# Side-chain swaps in a minibinder against UPF0179 protein DRN99_00975

The target is UPF0179 protein DRN99_00975 from a Thermoproteota archaeon.

Target sequence: MGKVTLIGKLQARVGWEFIFLGEATACKRCRLRAVCVESLQPERRYTIKNVKRRVFKCQLHGEVVAVEVEPSPLEVAMESRSVHEGAVTQFIEQNCGIACWNKSLCKPVGLPSGTKVKVESDLGEIDCPLGRNLRKCRVIPL

Starting binder: VNILYFSPKEAEFLLEKALELLKKNGKISKKELKKIFEKKFGKVPEEFFQEIFKFIIKKVLKQ

Every structure and binding effect described here is predicted by computation, not measured.

## The N-terminal loop and strand

The first mutant carries N2G, and its predicted binding improves over the starting design. Asn2, in the binder's N-terminal loop, makes a backbone hydrogen bond to target Gln11, whereas Gly2 pairs with the backbone of target Ala24. Binder Glu47 also trades a bond to the target's Ala26 backbone for one to Thr25. Glycine's flexibility may let the loop settle differently. This mutant becomes the incumbent, the best design so far and the basis for further swaps.

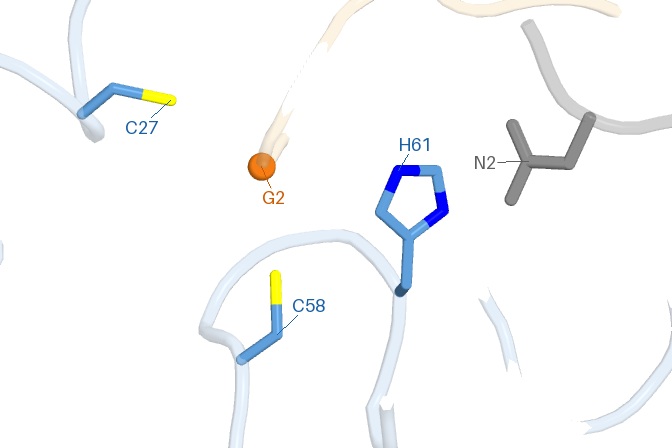
N2G near target Cys27, Cys58 and His61, with the old binder laid onto the new pose, the old side chain gray, the new one orange and target residues blue. Throughout, dashed lines are the polar contacts of just the one model drawn; the text follows the consensus of the predictions, so the two can differ.

In the mutant combining F6L, P8L, K59M and K62N, modelled recognition of the target is better than the incumbent's. Binder Leu6 keeps the strand's backbone bond with target Ile19 but loses phenylalanine's packing against Ile19 and Leu21. Leu8, in the binder's first helix, adds contact with target Val109 and a backbone bond with Glu17, plausibly because it has the amide hydrogen that proline lacks. In the third helix, Met59 rests on target Val109, giving up lysine's salt bridge to Glu93, and Asn62 bonds through its backbone to target Lys107. No single swap can be credited, and all four are carried forward.

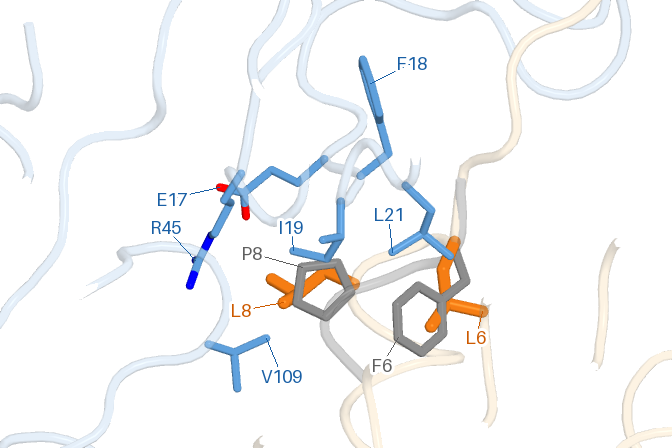
P8L and F6L beside target Glu17, Ile19, Leu21, Arg45 and Val109.

The computed outcome of L4Y for target engagement is essentially no change. Binder Tyr4 retains the backbone bonds with target Leu21 and Gly22, and its ring reaches Leu60 but no longer packs against those two residues. Binder Glu47 also loses packing on target Ala24 and Thr25. Gains and losses may cancel, and Leu4 stays.

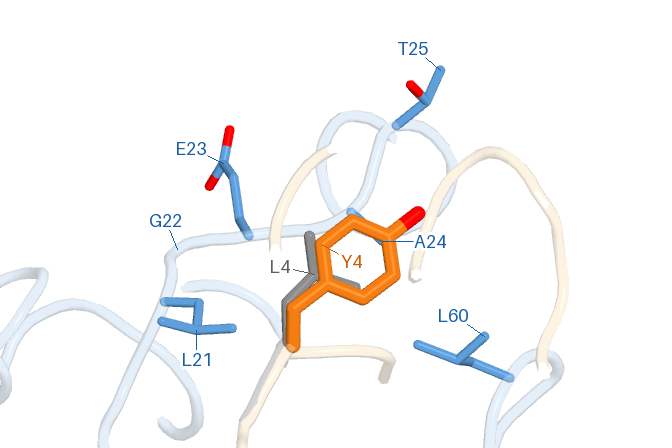
L4Y against target residues Leu21 to Thr25 and Leu60.

## The C-terminus and the helices

With Q63D, predicted binding persists about unchanged. The binder's terminal Gln63 pairs with the backbone of target Gly97 and lies against Lys103 and Lys107, while aspartate only brushes Asn95 and Cys96. These contacts appear to contribute little, and the incumbent stands.

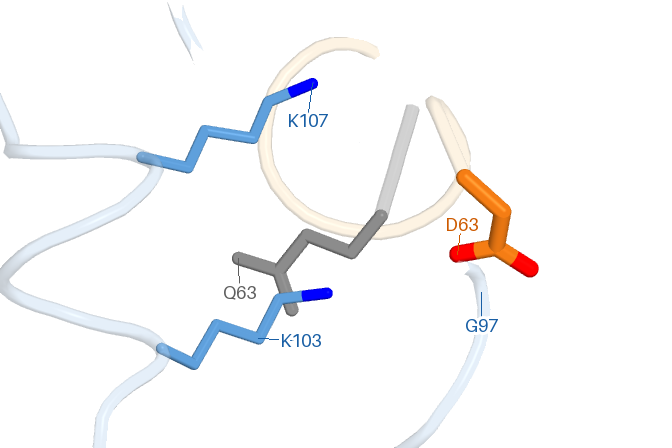
Q63D near target Gly97, Lys103 and Lys107.

In the L8R mutant, predicted recognition is far poorer than in the incumbent. Binder Arg8 keeps the backbone bond with target Glu17 and adds a salt bridge to it, but loses Val109 and brings its positive charge close to target Arg45. Repulsion and lost hydrophobic contact probably outweigh the new ion pair, so Leu8 remains.

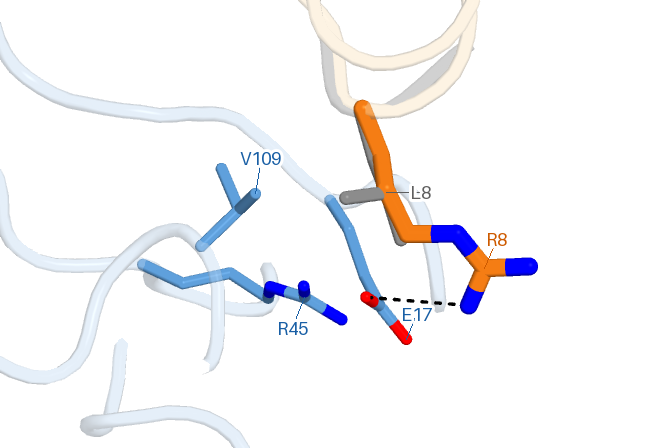
L8R among target Glu17, Arg45 and Val109.

The modelled outcome of E47Q is a loss of engagement. From the binder's third helix, Glu47 packs against target Ala24 and Thr25 and hydrogen-bonds to both the backbone and side chain of Thr25. Glutamine holds no stable contact despite its similar size, suggesting that this site needs the stronger hydrogen-bond acceptor a carboxylate provides. Glu47 is retained.

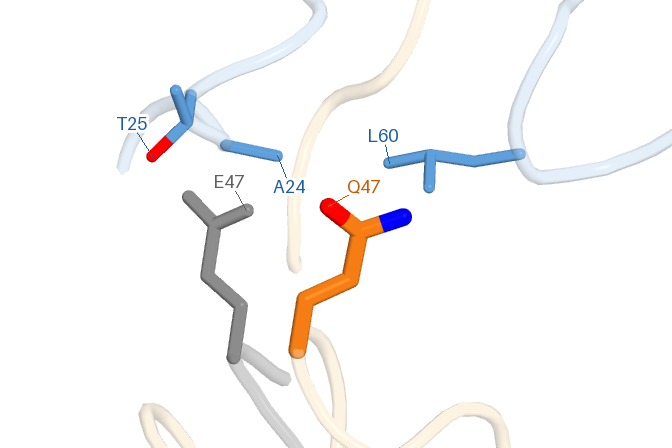
E47Q near target Ala24, Thr25 and Leu60.

## The strand and its flanking residues

With L4G, computed binding deteriorates. The binder strand keeps its backbone bonds with target Leu21 and Gly22, but leucine's packing along Leu21 to Ala24 disappears, as does the bond from binder Tyr5 to target His61. Backbone pairing alone seems insufficient here, and the swap is dropped.

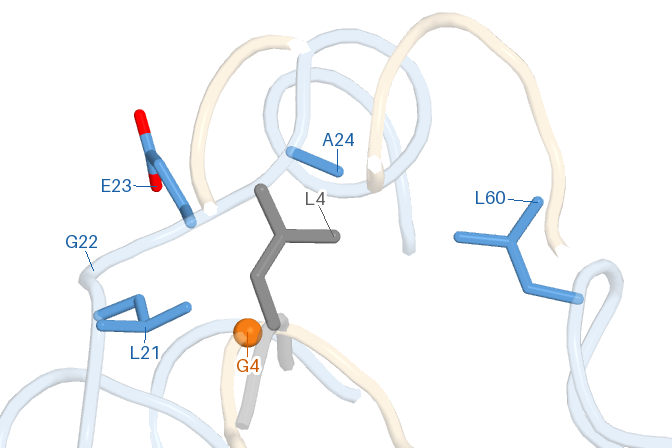
L4G beside target residues Leu21 to Ala24 and Leu60.

The A11I mutant is predicted to recognize the target less well than the incumbent. Ala11, in the binder's first helix, only grazes target Ile19 and Val109. Isoleucine packs against Ile19, and other hydrophobic contacts appear, but binder Leu8 loses its backbone bond with target Glu17. The extra bulk may displace the start of the helix, and Ala11 stays.

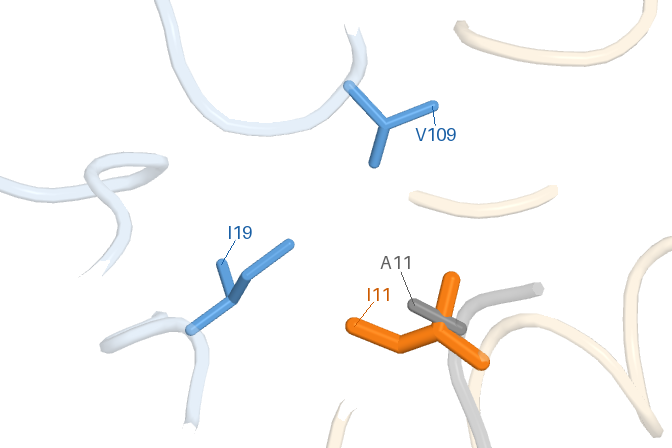
A11I facing target Ile19 and Val109.

The predicted outcome of Y5G together with E47D is a loss. Binder Tyr5 lies against target Ile7, Trp16, Phe18 and His61 and hydrogen-bonds to His61 and the Gly8 backbone, none of which glycine preserves. The shorter Asp47 loses the hold on target Ala24 and Thr25, and binder Leu4 loses its backbone bond with target Gly22. Either swap could account for the decline, and neither is kept.

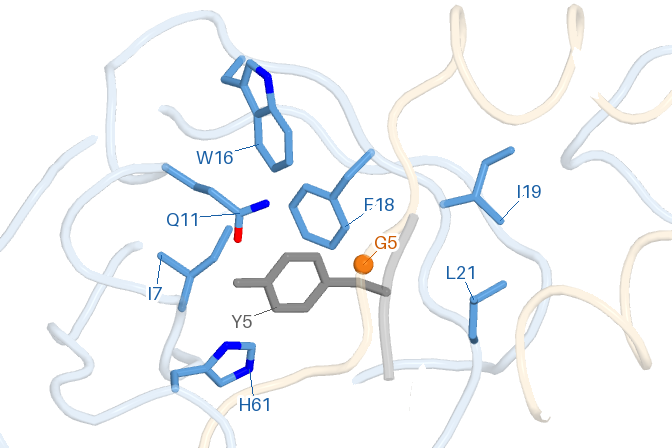
Y5G among target Ile7, Trp16, Phe18 and His61.

## The N-terminal loop and third helix

With V1G and E51K together, predicted binding improves. Binder Val1 packs against target Leu6, Cys30, Leu32, Cys36 and Cys58, whereas glycine merely skims the cysteine cluster. Binder position 51 goes from slight contact with target Leu21 to slight contact with Leu21 and Glu23. Lysine may suit that acidic neighbor, but the contacts do not explain the gain or show which swap produces it. Both enter the incumbent.

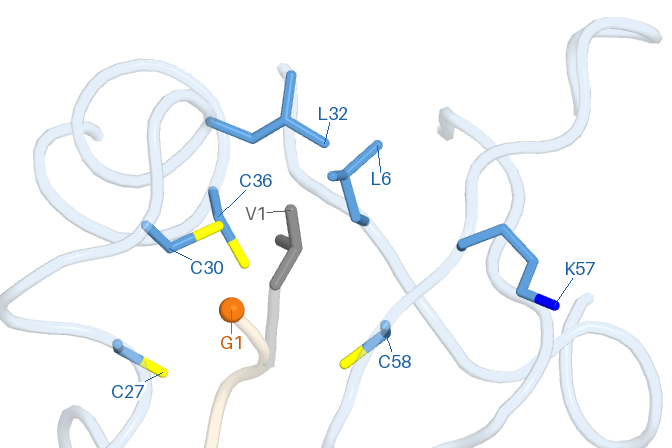
V1G near target Leu6, Leu32, Cys27, Cys30, Cys36 and Cys58.

In the mutant carrying G2W, L15V, F48I and K58W, modelled recognition is much poorer than in the incumbent. Binder Trp2 gains packing on target Cys58 and Leu60, and position 15 remains marginal to target Val109. In the third helix, Ile48 loses phenylalanine's contacts with target Leu60 and His61, and Trp58 loses lysine's salt bridge to target Glu43. Those losses are plausible causes, though crowding by Trp2 cannot be excluded. All four swaps are discarded.

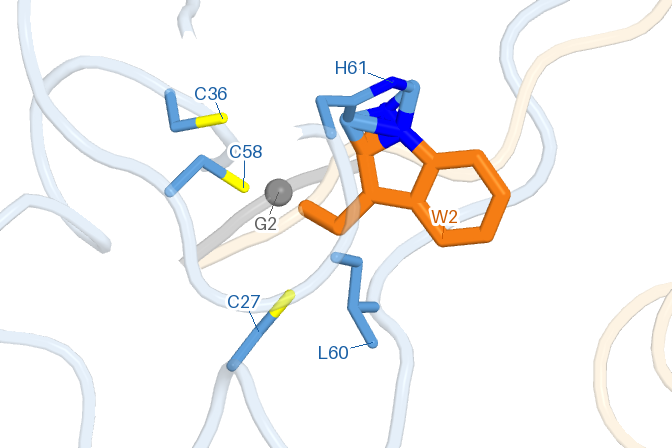
G2W near target Cys27, Cys36, Cys58, Leu60 and His61.

## Along the strand-pairing edge

The computed outcome of S7F is no appreciable change. Binder Ser7 touches target Trp16, and phenylalanine extends this contact to Gln11 and Phe18. Binder Tyr5 regains its bond to target His61 but loses Trp16, so the added ring may largely redistribute contact. Ser7 stays.

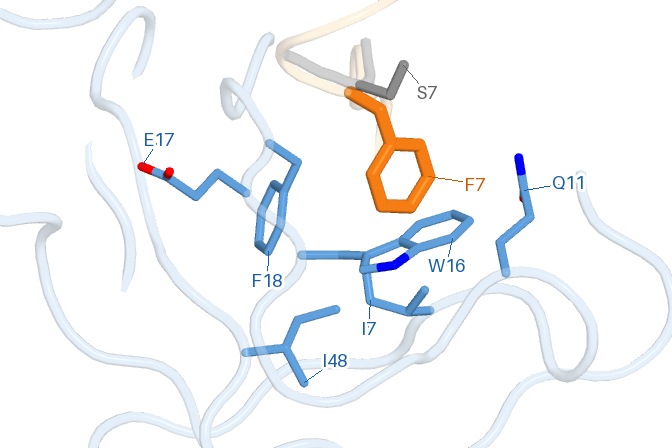
S7F beside target Gln11, Trp16 and Phe18.

With I3G, modelled binding improves. Binder position 3 gives up packing against target Phe20 and Cys36 while keeping its backbone bond to His61. Binder Tyr5 recovers its own bond to His61, and binder Gln63 pairs again with target Gly97. Both bonds also come and go without a predicted effect, so they are a weak explanation; a more flexible loop may simply fit better. This mutant becomes the incumbent.

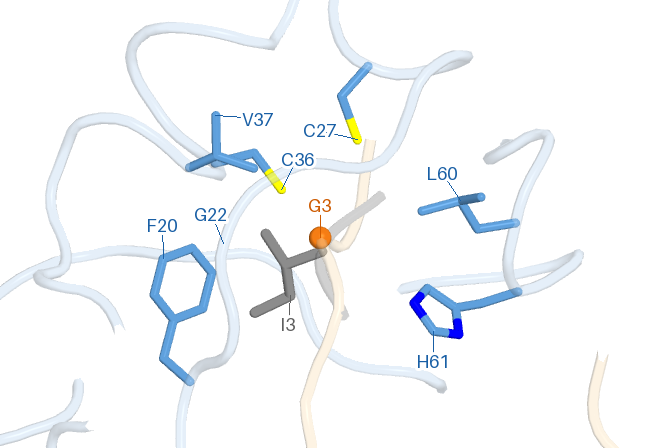
I3G near target Phe20, Cys36, Val37 and His61.

When S7F is combined with E46D, predicted recognition about equals that of the new incumbent. Binder Phe7 again reaches target Gln11, Trp16 and Phe18, while position 46 in the third helix has no lasting target contact with either acid. The larger aromatic surface again brings no evident benefit, and neither swap is adopted.

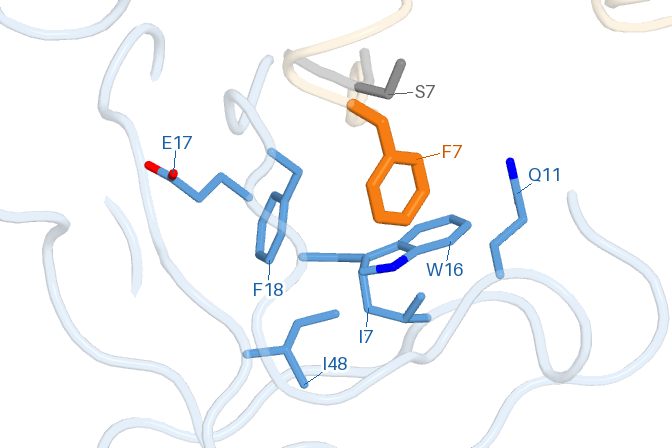
S7F, from the mutant that also carries E46D, beside target Gln11, Trp16 and Phe18.

The predicted outcome of L4I, A11S, K51E and Q63R together is little change. Binder Ile4 reproduces leucine's contacts, and Ser11 stays as peripheral as alanine. Glu51 loses the bond that binder Lys51 now makes to the target's Glu23 backbone, and Arg63 keeps target Lys103 but loses Gly97. These positions seem tolerant, although opposing effects could be hidden. The incumbent is unchanged.

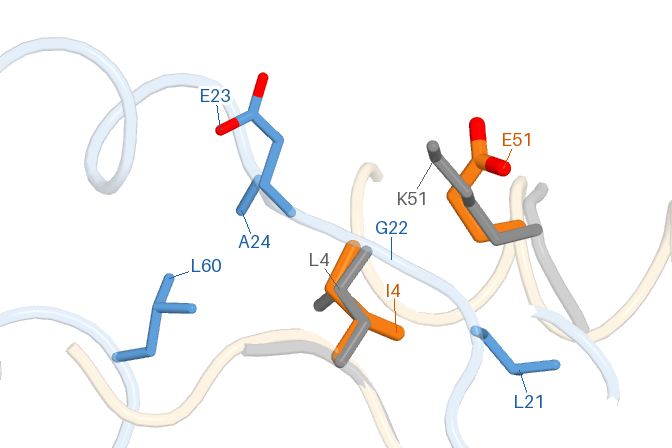
L4I and K51E near target residues Leu21 to Ala24 and Leu60.

With S7T, computed binding deteriorates. Binder Thr7 loses serine's packing on target Trp16 and only brushes Gln11, Glu17 and Phe18. Because the larger phenylalanine is tolerated, size is an unlikely cause; branching next to the backbone may fit poorly where the strand meets the helix. Ser7 is retained.

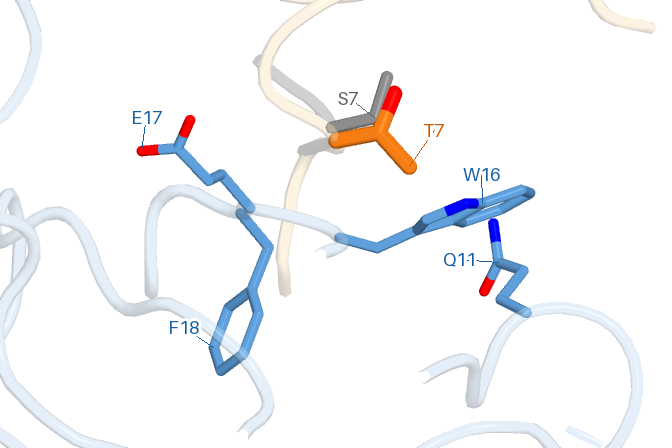
S7T beside target Gln11, Trp16, Glu17 and Phe18.

In the L4Y mutant of the current incumbent, predicted recognition is again about equal. Binder Tyr4 preserves the backbone pairing and Ala24 contact, exchanging packing on target Leu21 and Glu23 for Leu60. Binder Tyr5 shifts its hydrogen bond from target His61 to Gln11. The site appears to accept several bulky side chains, and Leu4 stays.

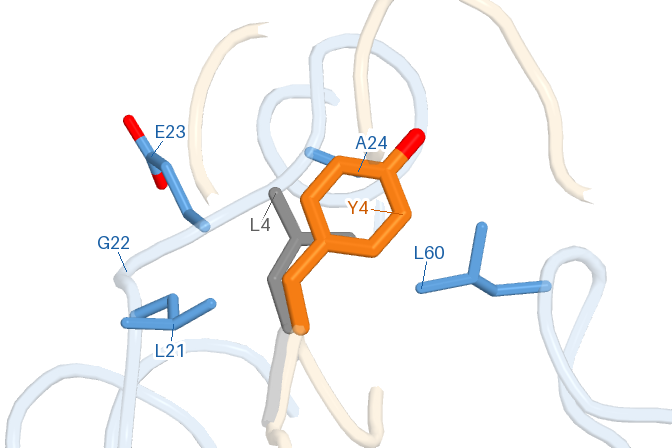
L4Y against target residues Leu21 to Ala24 and Leu60.

## The interface as a whole

The best design carries V1G, N2G, I3G, F6L, P8L, E51K, K59M and K62N. It is predicted to bind far better than the starting design, with a confidently modelled interface.

Final binder: GGGLYLSLKEAEFLLEKALELLKKNGKISKKELKKIFEKKFGKVPEEFFQKIFKFIIKMVLNQ

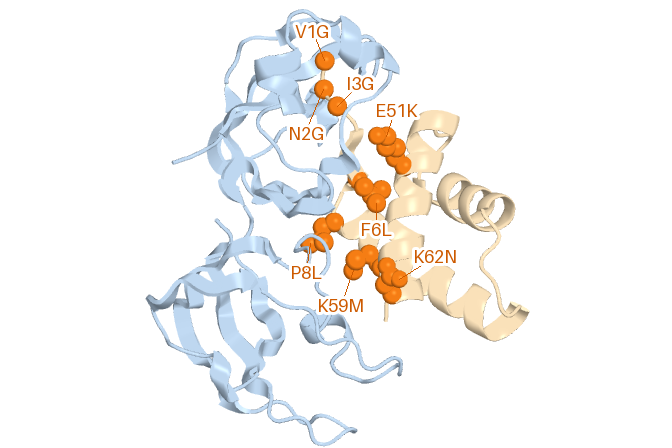
The final complex, with the target pale blue, the binder pale orange and side chains that differ from the start as orange spheres.

The predictions favor a binder whose residues 4, 6 and 8 pair with the target backbone between Glu17 and Gly22, preceded by a small, flexible N-terminus. Binder position 4 needs a bulky side chain, such as leucine, isoleucine or tyrosine. Position 8 suits leucine, which reaches target Val109 without placing a charge near Arg45. Position 7 accepts serine or phenylalanine, and position 11 is best kept small. Tyr5 fills the target's aromatic patch at Trp16, Phe18 and His61, although it is only replaced alongside another swap.

On the binder's third helix, the clearest predicted preference is for glutamate at 47, bonded to target Thr25. The favored design also sets Phe48 against target Leu60 and His61, Phe55 against Ile19, Leu21 and Val109, Lys58 against Glu43, and Met59 against Val109, though none is tested alone. Position 63 appears permissive. The predictions argue against arginine at binder position 8, glycine at 4, threonine at 7, isoleucine at 11 and glutamine at 47, and against adding bulk merely to gain contacts.